User: How can a nanobody grip a surface that mixes exposed charges with small nonpolar patches? The target is a DNA-binding protein from Alphaproteobacteria.

Target: MSDAPSTIAPEFAGFFAALQERALAFPCCDTCARFHWYPMKACPHCRSSVISWRRIAGTGSLYSWTTVRHAFDPAWRDRLPYIVALVEFPDAPGVRLIANVAADPESLAIGMAVTPCFDDGVAIGKSGVTFVPAGNA

Starting nanobody: QVQLVESGGGLVQPGGSLRLSCVASGFTDNPYIMNWFRQAPGKEREFVAGVHNEYNAIYYADSVKGRFTVSRDDAKNTVYLQMNSLKPEDTGVYYCKRYDNSLGEYLWGQGTQVTVSS

A model of the two together, with the target as the first chain:
């Protein structure tokens, strides 16, 4: 008996399992081939219950963000100001993932390419993945 | 005491090249993000290029892609900006910018002047 939820809800287990293998995966309906976020018992597009976790190429596109600048708790003084973003993925249309972006806020632009960096035990955001601007020349 | 010092600016003709350096001293925090910004007279400061050392991520503003290259020498705490095919619109004061975790704020260098005149 534990009524307190863990930090990871069971329906997200596939997402976090992929992160431990340094990959991104999202639920995809096997019947209509459409991705959705978040995980659901039935496909929101066609109501099929046949859903699997599909790994994707990790390159994303920055949809929107906000900069979190203030932590008046002294324990936060060794942290960078952080960015909370919605990231879209060309290889998983319709998915928008909330994640941190490690970049100077003044370098960000809507639609810019970002790539995932897989961290163990990330304190901020707790998603286990942080995005950085893509190193595209 | 933390400090950022830019160098390498100067006067060049269009099509010329310059190499800027940003030397960081007194920073103890890793990972780091270091960015180049520039400001032309009468204009707002704009992002030019940046690097995140831990992820080896190097990124550029669209206006300089293909002409400018960022590199770094972590043993010397230095980030470089190689500027090729310079244009008059590249004229401005170039600053490096880095976050200092111990201060909890971004710090700026004093800047180095780049002038591209025809």
């Amino acid at each position: 008996m534990s009524d307190a939820p863990s930090t990871i809800a069971p329906e997200f287990a596939g997402f976090f399992a992929a992160l431990q293998e340094r990959a991104l995966a999202f639920p995809c309906c096997d019947t209509c081939a459409r991705f959705h976020w978040y995980p659901m018992k039935a496909c929101p597009h066609c109501r099929s219950s046949v859903i699997s976790w599909r790994r994707i190429a990790g390159t994303g596109s920055l949809y929107s963000w906000t900069t979190v600048r203030h932590a008046f708790d002294p324990a936060w003084r060794d942290r960078l100001p952080y960015i909370v973003a919605l990231v879209e993925f060309p290889d998983a249309p319709g998915v928008r993932l909330i994640a941190n972006v490690a970049a100077d806020p003044e370098s960000l632009a809507i639609g810019m390419a970002v790539t995932p960096c897989f961290d163990d035990g990330v304190a901020i955001g707790k998603s286990g993945v942080t995005f950085v601007p893509a190193g595209n020349a | 005491q933390v400090q950022l010092v830019e160098s390498g600016g100067g006067l060049v003709q269009p099509g010329g090249s310059l190499r800027l350096s940003c030397v960081a001293s007194g920073f103890t925090d890793n990972p780091y993000i270091m960015n180049w910004f520039r400001q032309a007279p009468g204009k707002e400061r704009e992002f030019v290029a940046g690097v995140h050392n831990e992820y080896n991520a190097i990124y550029y503003a669209d206006s300089v892609k293909g002409r400018f290259t960022v590199s770094r020498d972590d043993a010397k705490n230095t980030v470089y900006l190689q500027m090729n095919s310079l244009k008059p619109e590249d004229t401005g004061v170039y600053y490096c910018k880095r976050y200092d975790n111990s201060l909890g704020e971004y710090l700026w260098g004093q800047g180095t002047q780049v002038t591209v005149s025809s």

Advisor: It must cover the nonpolar patches while giving polar partners to any charges it shields from water. Every structure and binding outcome here comes from computation, not experiment. Numbering runs sequentially along each chain rather than by an antibody scheme.

User: Does a variant with p.Ile33Asp, p.Ala57Val, p.Ile58Thr and p.Asn101Thr retain, exceed or fall short of the starting binding?

Advisor: It is predicted to fall short, with no reliable binding pose. Originally, binder Ile33 rests on target Ala103 and binder Ala57 on target Val132, while the other two only graze the target. Charge at a nonpolar contact may hurt, but no mutation is isolated.

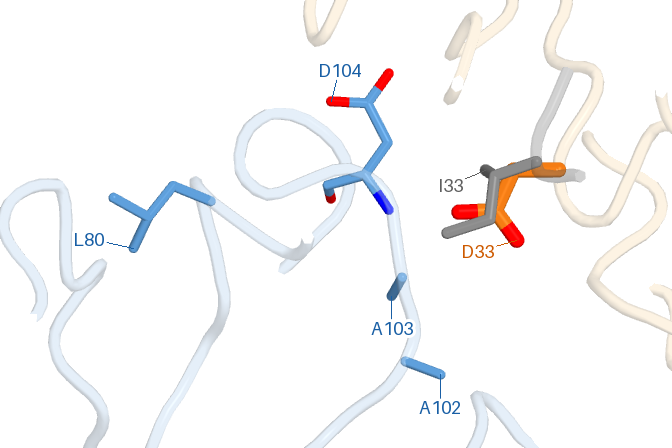
Binder p.Ile33Asp near target Leu80, Ala102, Ala103 and Asp104, with the old side chain gray, the new orange and target residues blue. In every panel, a dashed line is a polar contact in that particular model; only those that persist from model to model count as bonds in the text.

User: What happens to binding with p.Tyr55Asp in CDR2?

Advisor: Predicted binding deteriorates, and the pose becomes uncertain. The tyrosine covers target Ala102, Cys117 and Val132 and hydrogen-bonds to Asp119. Aspartate probably covers that patch poorly and repels Asp119.

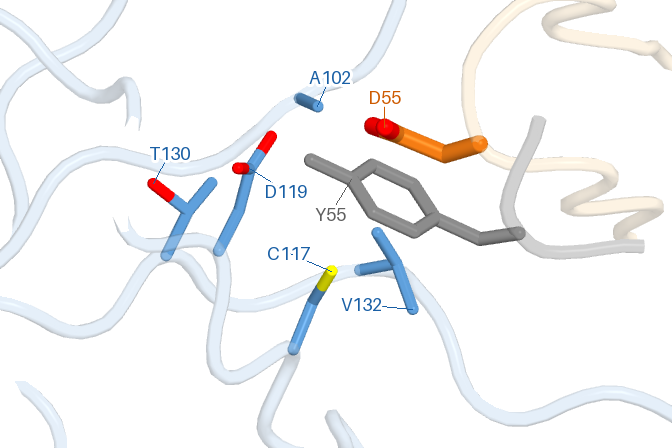
Binder p.Tyr55Asp near target Ala102, Cys117, Asp119, Thr130 and Val132.

User: How would p.Gly104Trp in CDR3 change engagement?

Advisor: It weakens modelled engagement, leaving no dependable pose. The glycine has no lasting target contact, so contacts don't explain this; the loop may need its flexibility.

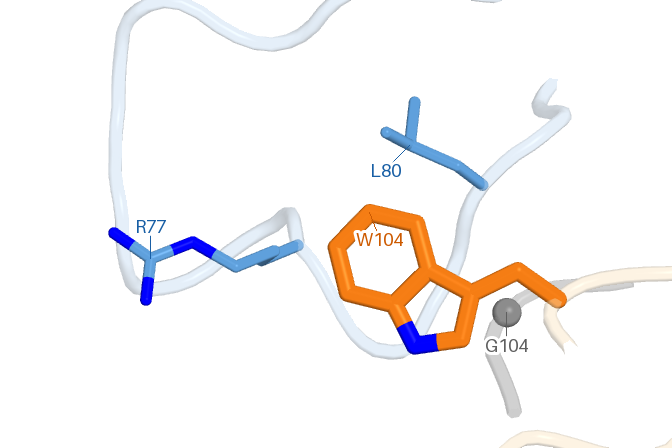
Binder p.Gly104Trp near target Arg77 and Leu80.

User: How does p.Tyr59Asp compare?

Advisor: It falls short in the predictions, without a settled pose. This CDR2 ring lies against target Pro133, a nonpolar contact that a short carboxylate is unlikely to replace.

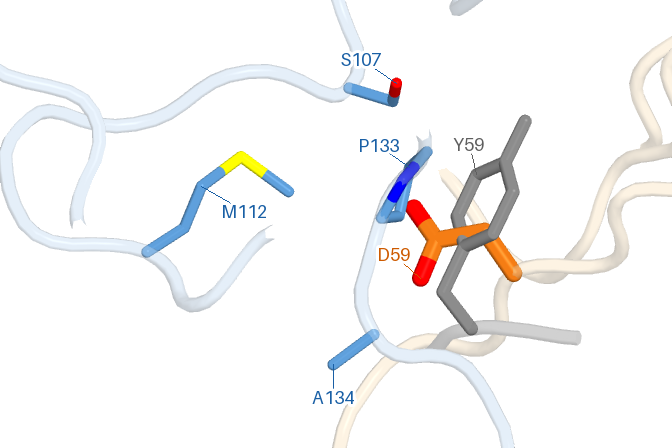
Binder p.Tyr59Asp near target Ser107, Met112, Pro133 and Ala134.

User: What happens with p.Asn35Ser in CDR1?

Advisor: Predicted binding improves greatly, making this the working design. Both side chains hydrogen-bond to target Asp104, but the shorter serine may let the surfaces sit closer. Binder Ile33 and Phe37 now touch Asp104, and binder Tyr59 reaches target Ala103. Some contacts disappear, including binder Tyr55's hydrogen bond to target Asp119.

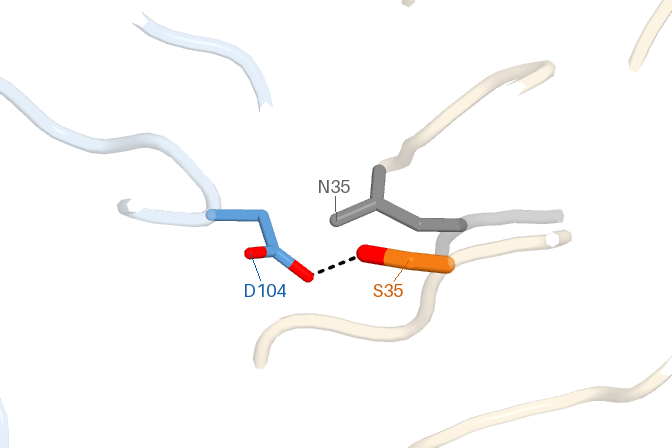
Binder p.Asn35Ser beside target Asp104.

User: How would p.Asp29Ser, p.Pro31Ile, p.Asn56Asp and p.Tyr99Trp together change engagement?

Advisor: They strengthen computed engagement, and all join the working design. Binder Ser29 gains a hydrogen bond to target Asp78's backbone, and binder Ile31 leans on target Arg79, which proline only brushed. Binder Trp99 keeps tyrosine's contacts with target Leu80 and Pro81 and adds Arg69. Position 56 stays uninvolved. Fuller coverage of these target loops may explain the gain, which belongs to the group.

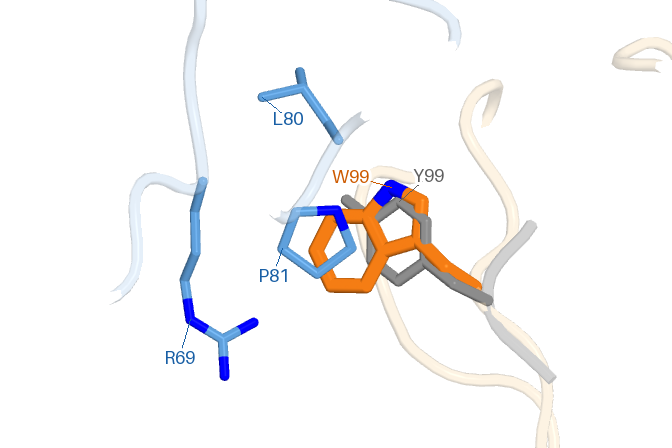
Binder p.Tyr99Trp near target Arg69, Leu80 and Pro81.

User: Does p.Ala57Val alone retain, exceed or fall short of that binding?

Advisor: It is expected to roughly retain it, so the working design keeps alanine. Either side chain meets target Val132, and the extra bulk finds no new partner.

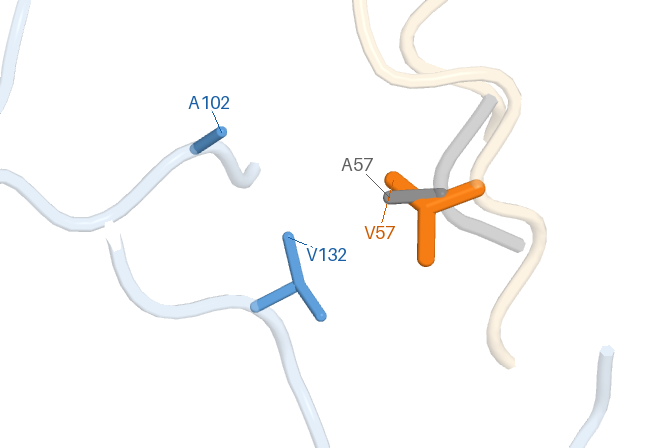
Binder p.Ala57Val near target Ala102 and Val132.

User: What happens with p.Ile33Gly, p.Glu54Gly, p.Tyr55Asn and p.Lys97Thr?

Advisor: Predicted binding deteriorates sharply, and no credible pose emerges. The variant removes the isoleucine against target Ala103 and Asp104, the ring over target Cys117 and Val132, and the salt bridges from binder Glu54 to target Arg79 and binder Lys97 to target Asp104 and Glu106. Their individual costs can't be separated.

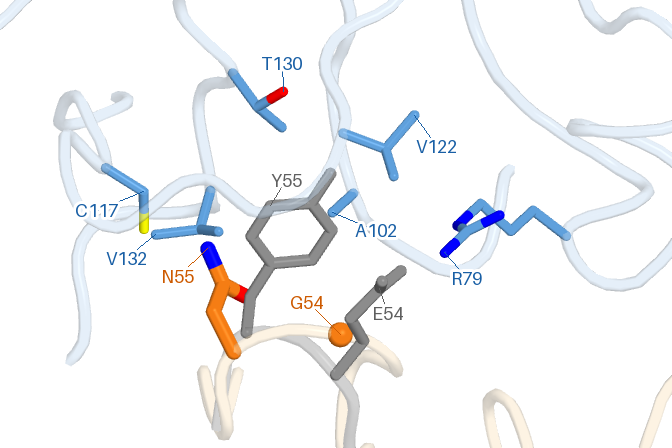
Binder p.Tyr55Asn and p.Glu54Gly, laid onto the earlier design's pose, near target Arg79, Ala102, Cys117, Val122, Thr130 and Val132.

User: How would p.Lys97Tyr change engagement?

Advisor: It greatly weakens modelled engagement, with no trustworthy pose. This CDR3 lysine bridges target Asp104 and Glu106. A bulky, neutral ring presumably leaves their charges uncompensated.

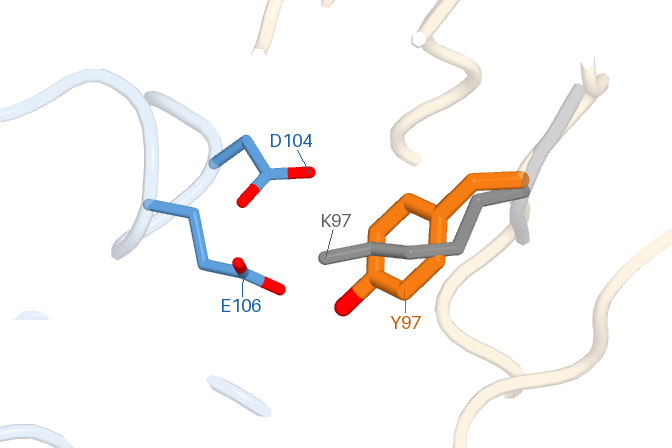
Binder p.Lys97Tyr, laid onto the earlier design's pose, near target Asp104 and Glu106.

User: Where does p.Ile33Pro stand against the working design?

Advisor: It is predicted to fall short. Proline loses isoleucine's hold on target Ala103 and Asp104. Binder Ile31 also leaves target Arg79, and binder Asn101 loses its hydrogen bond to target Arg77's backbone, suggesting that proline reshapes the fit beyond its own position.

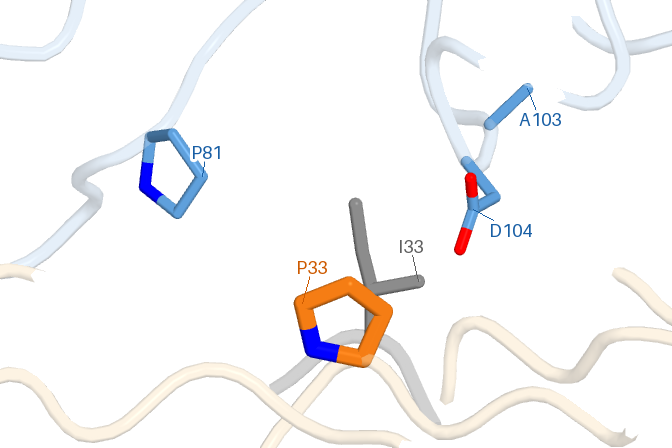
Binder p.Ile33Pro near target Pro81, Ala103 and Asp104.

User: What happens with p.Ser29Asp, p.Ser35Asn, p.Asp56Asn and p.Trp99Tyr?

Advisor: Computed binding deteriorates steeply. These reversions leave binder Asp29 detached from target Asp78, binder Asn35 touching target Asp104 without a hydrogen bond, and binder Tyr99 short of target Arg69, though bonded to Leu80's backbone. Position 56 remains idle. Losing Ser35 probably contributes, given its earlier effect alone.

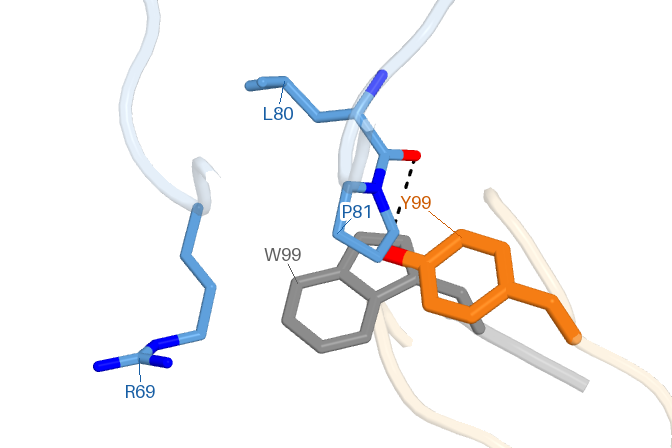
Binder p.Trp99Tyr near target Arg69, Leu80 and Pro81.

User: How would p.Tyr55Phe change engagement?

Advisor: Predicted engagement is about unchanged, and tyrosine stays. Phenylalanine gives up the hydrogen bond to target Thr130 and trades Val132 for Asp120, but still covers Ala102, Cys117 and Thr130. Considering the aspartate variant too, the ring seems to matter more than the hydroxyl.

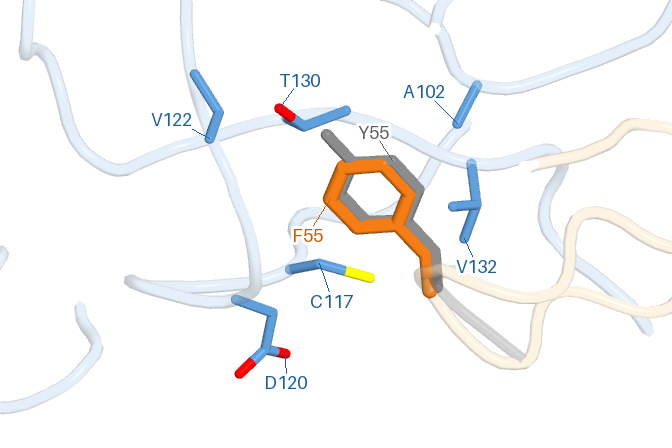
Binder p.Tyr55Phe near target Ala102, Cys117, Asp120, Val122, Thr130 and Val132.

User: How does p.Glu54Leu compare?

Advisor: It roughly retains predicted binding and isn't carried forward. The salt bridge to target Arg79 dwindles to a glancing contact, while binder Tyr55 gains a hydrogen bond to target Asp120. Either that compensates or the bridge contributes little.

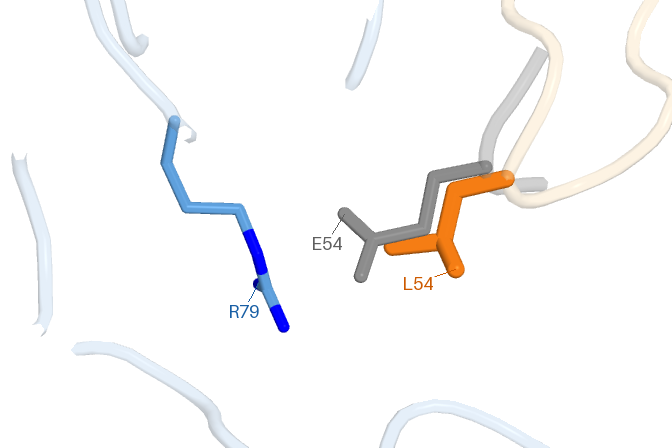
Binder p.Glu54Leu beside target Arg79.

User: What happens with p.Ser35Ile?

Advisor: Modelled binding deteriorates severely. Isoleucine presses against target Asp104 without serine's hydrogen bond, although binder Tyr106 supplies one. Since asparagine also trails serine, this spot appears to need both smallness and polarity.

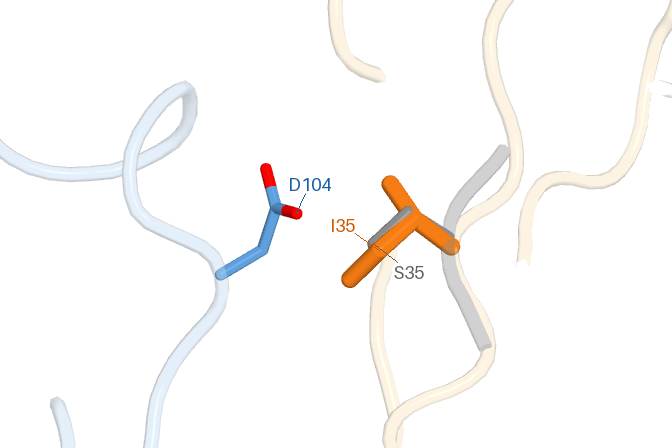
Binder p.Ser35Ile beside target Asp104.

User: How would p.His52Val in CDR2 change engagement?

Advisor: It strengthens predicted engagement and enters the working design. Valine touches target Ala102 as histidine did, but its compact nonpolar shape may let its neighbours settle. Binder Ile33 shifts from target Asp104 to Ala102, binder Tyr59 hydrogen-bonds to target Ser107, and binder Lys97 nestles against Asp104.

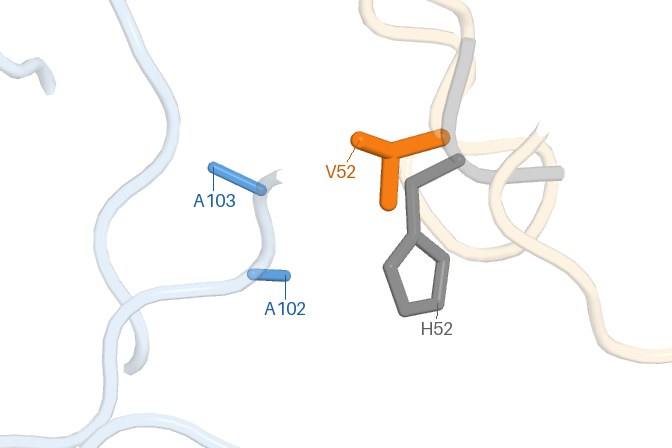
Binder p.His52Val near target Ala102 and Ala103.

User: Which design is best overall?

Advisor: That variant, which carries p.Asp29Ser, p.Pro31Ile, p.Asn35Ser, p.His52Val, p.Asn56Asp and p.Tyr99Trp. It is predicted to bind far better than the start, with a confidently modelled interface.

Final nanobody: QVQLVESGGGLVQPGGSLRLSCVASGFTSNIYIMSWFRQAPGKEREFVAGVVNEYDAIYYADSVKGRFTVSRDDAKNTVYLQMNSLKPEDTGVYYCKRWDNSLGEYLWGQGTQVTVSS

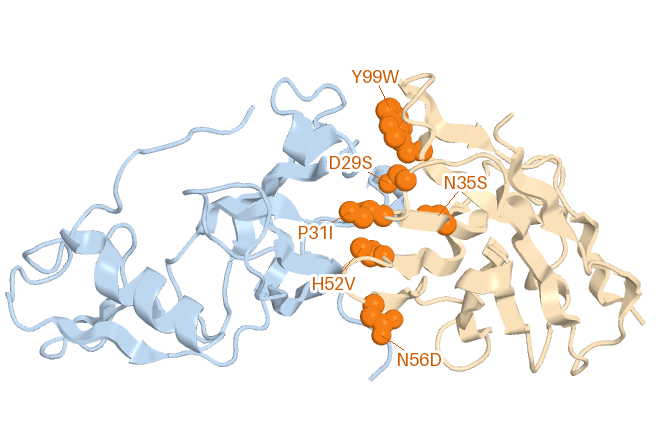
The final complex, with the target pale blue, the binder pale orange and side chains that differ from the start as orange spheres.

User: What does this target want from a binder?

Advisor: At target Asp104 and Glu106, the predictions favor a small hydrogen-bond donor at binder position 35 and a positive charge at 97, with framework Phe37 and Arg45 alongside. At target Ala102 and Ala103, they favor aliphatic Ile33 and Val52. Aromatic rings suit binder position 55, over target Cys117, and 59, against target Pro133. Binder Ser29, Ile31 and Trp99 cover target Asp78 through Pro81, though their support comes only from grouped mutations. Binder positions 54 and 57 tolerate the changes tried singly. The predictions disfavor aspartate at binder 55 or 59, larger side chains at 35, proline at 33, tryptophan at 104 and loss of the lysine at 97.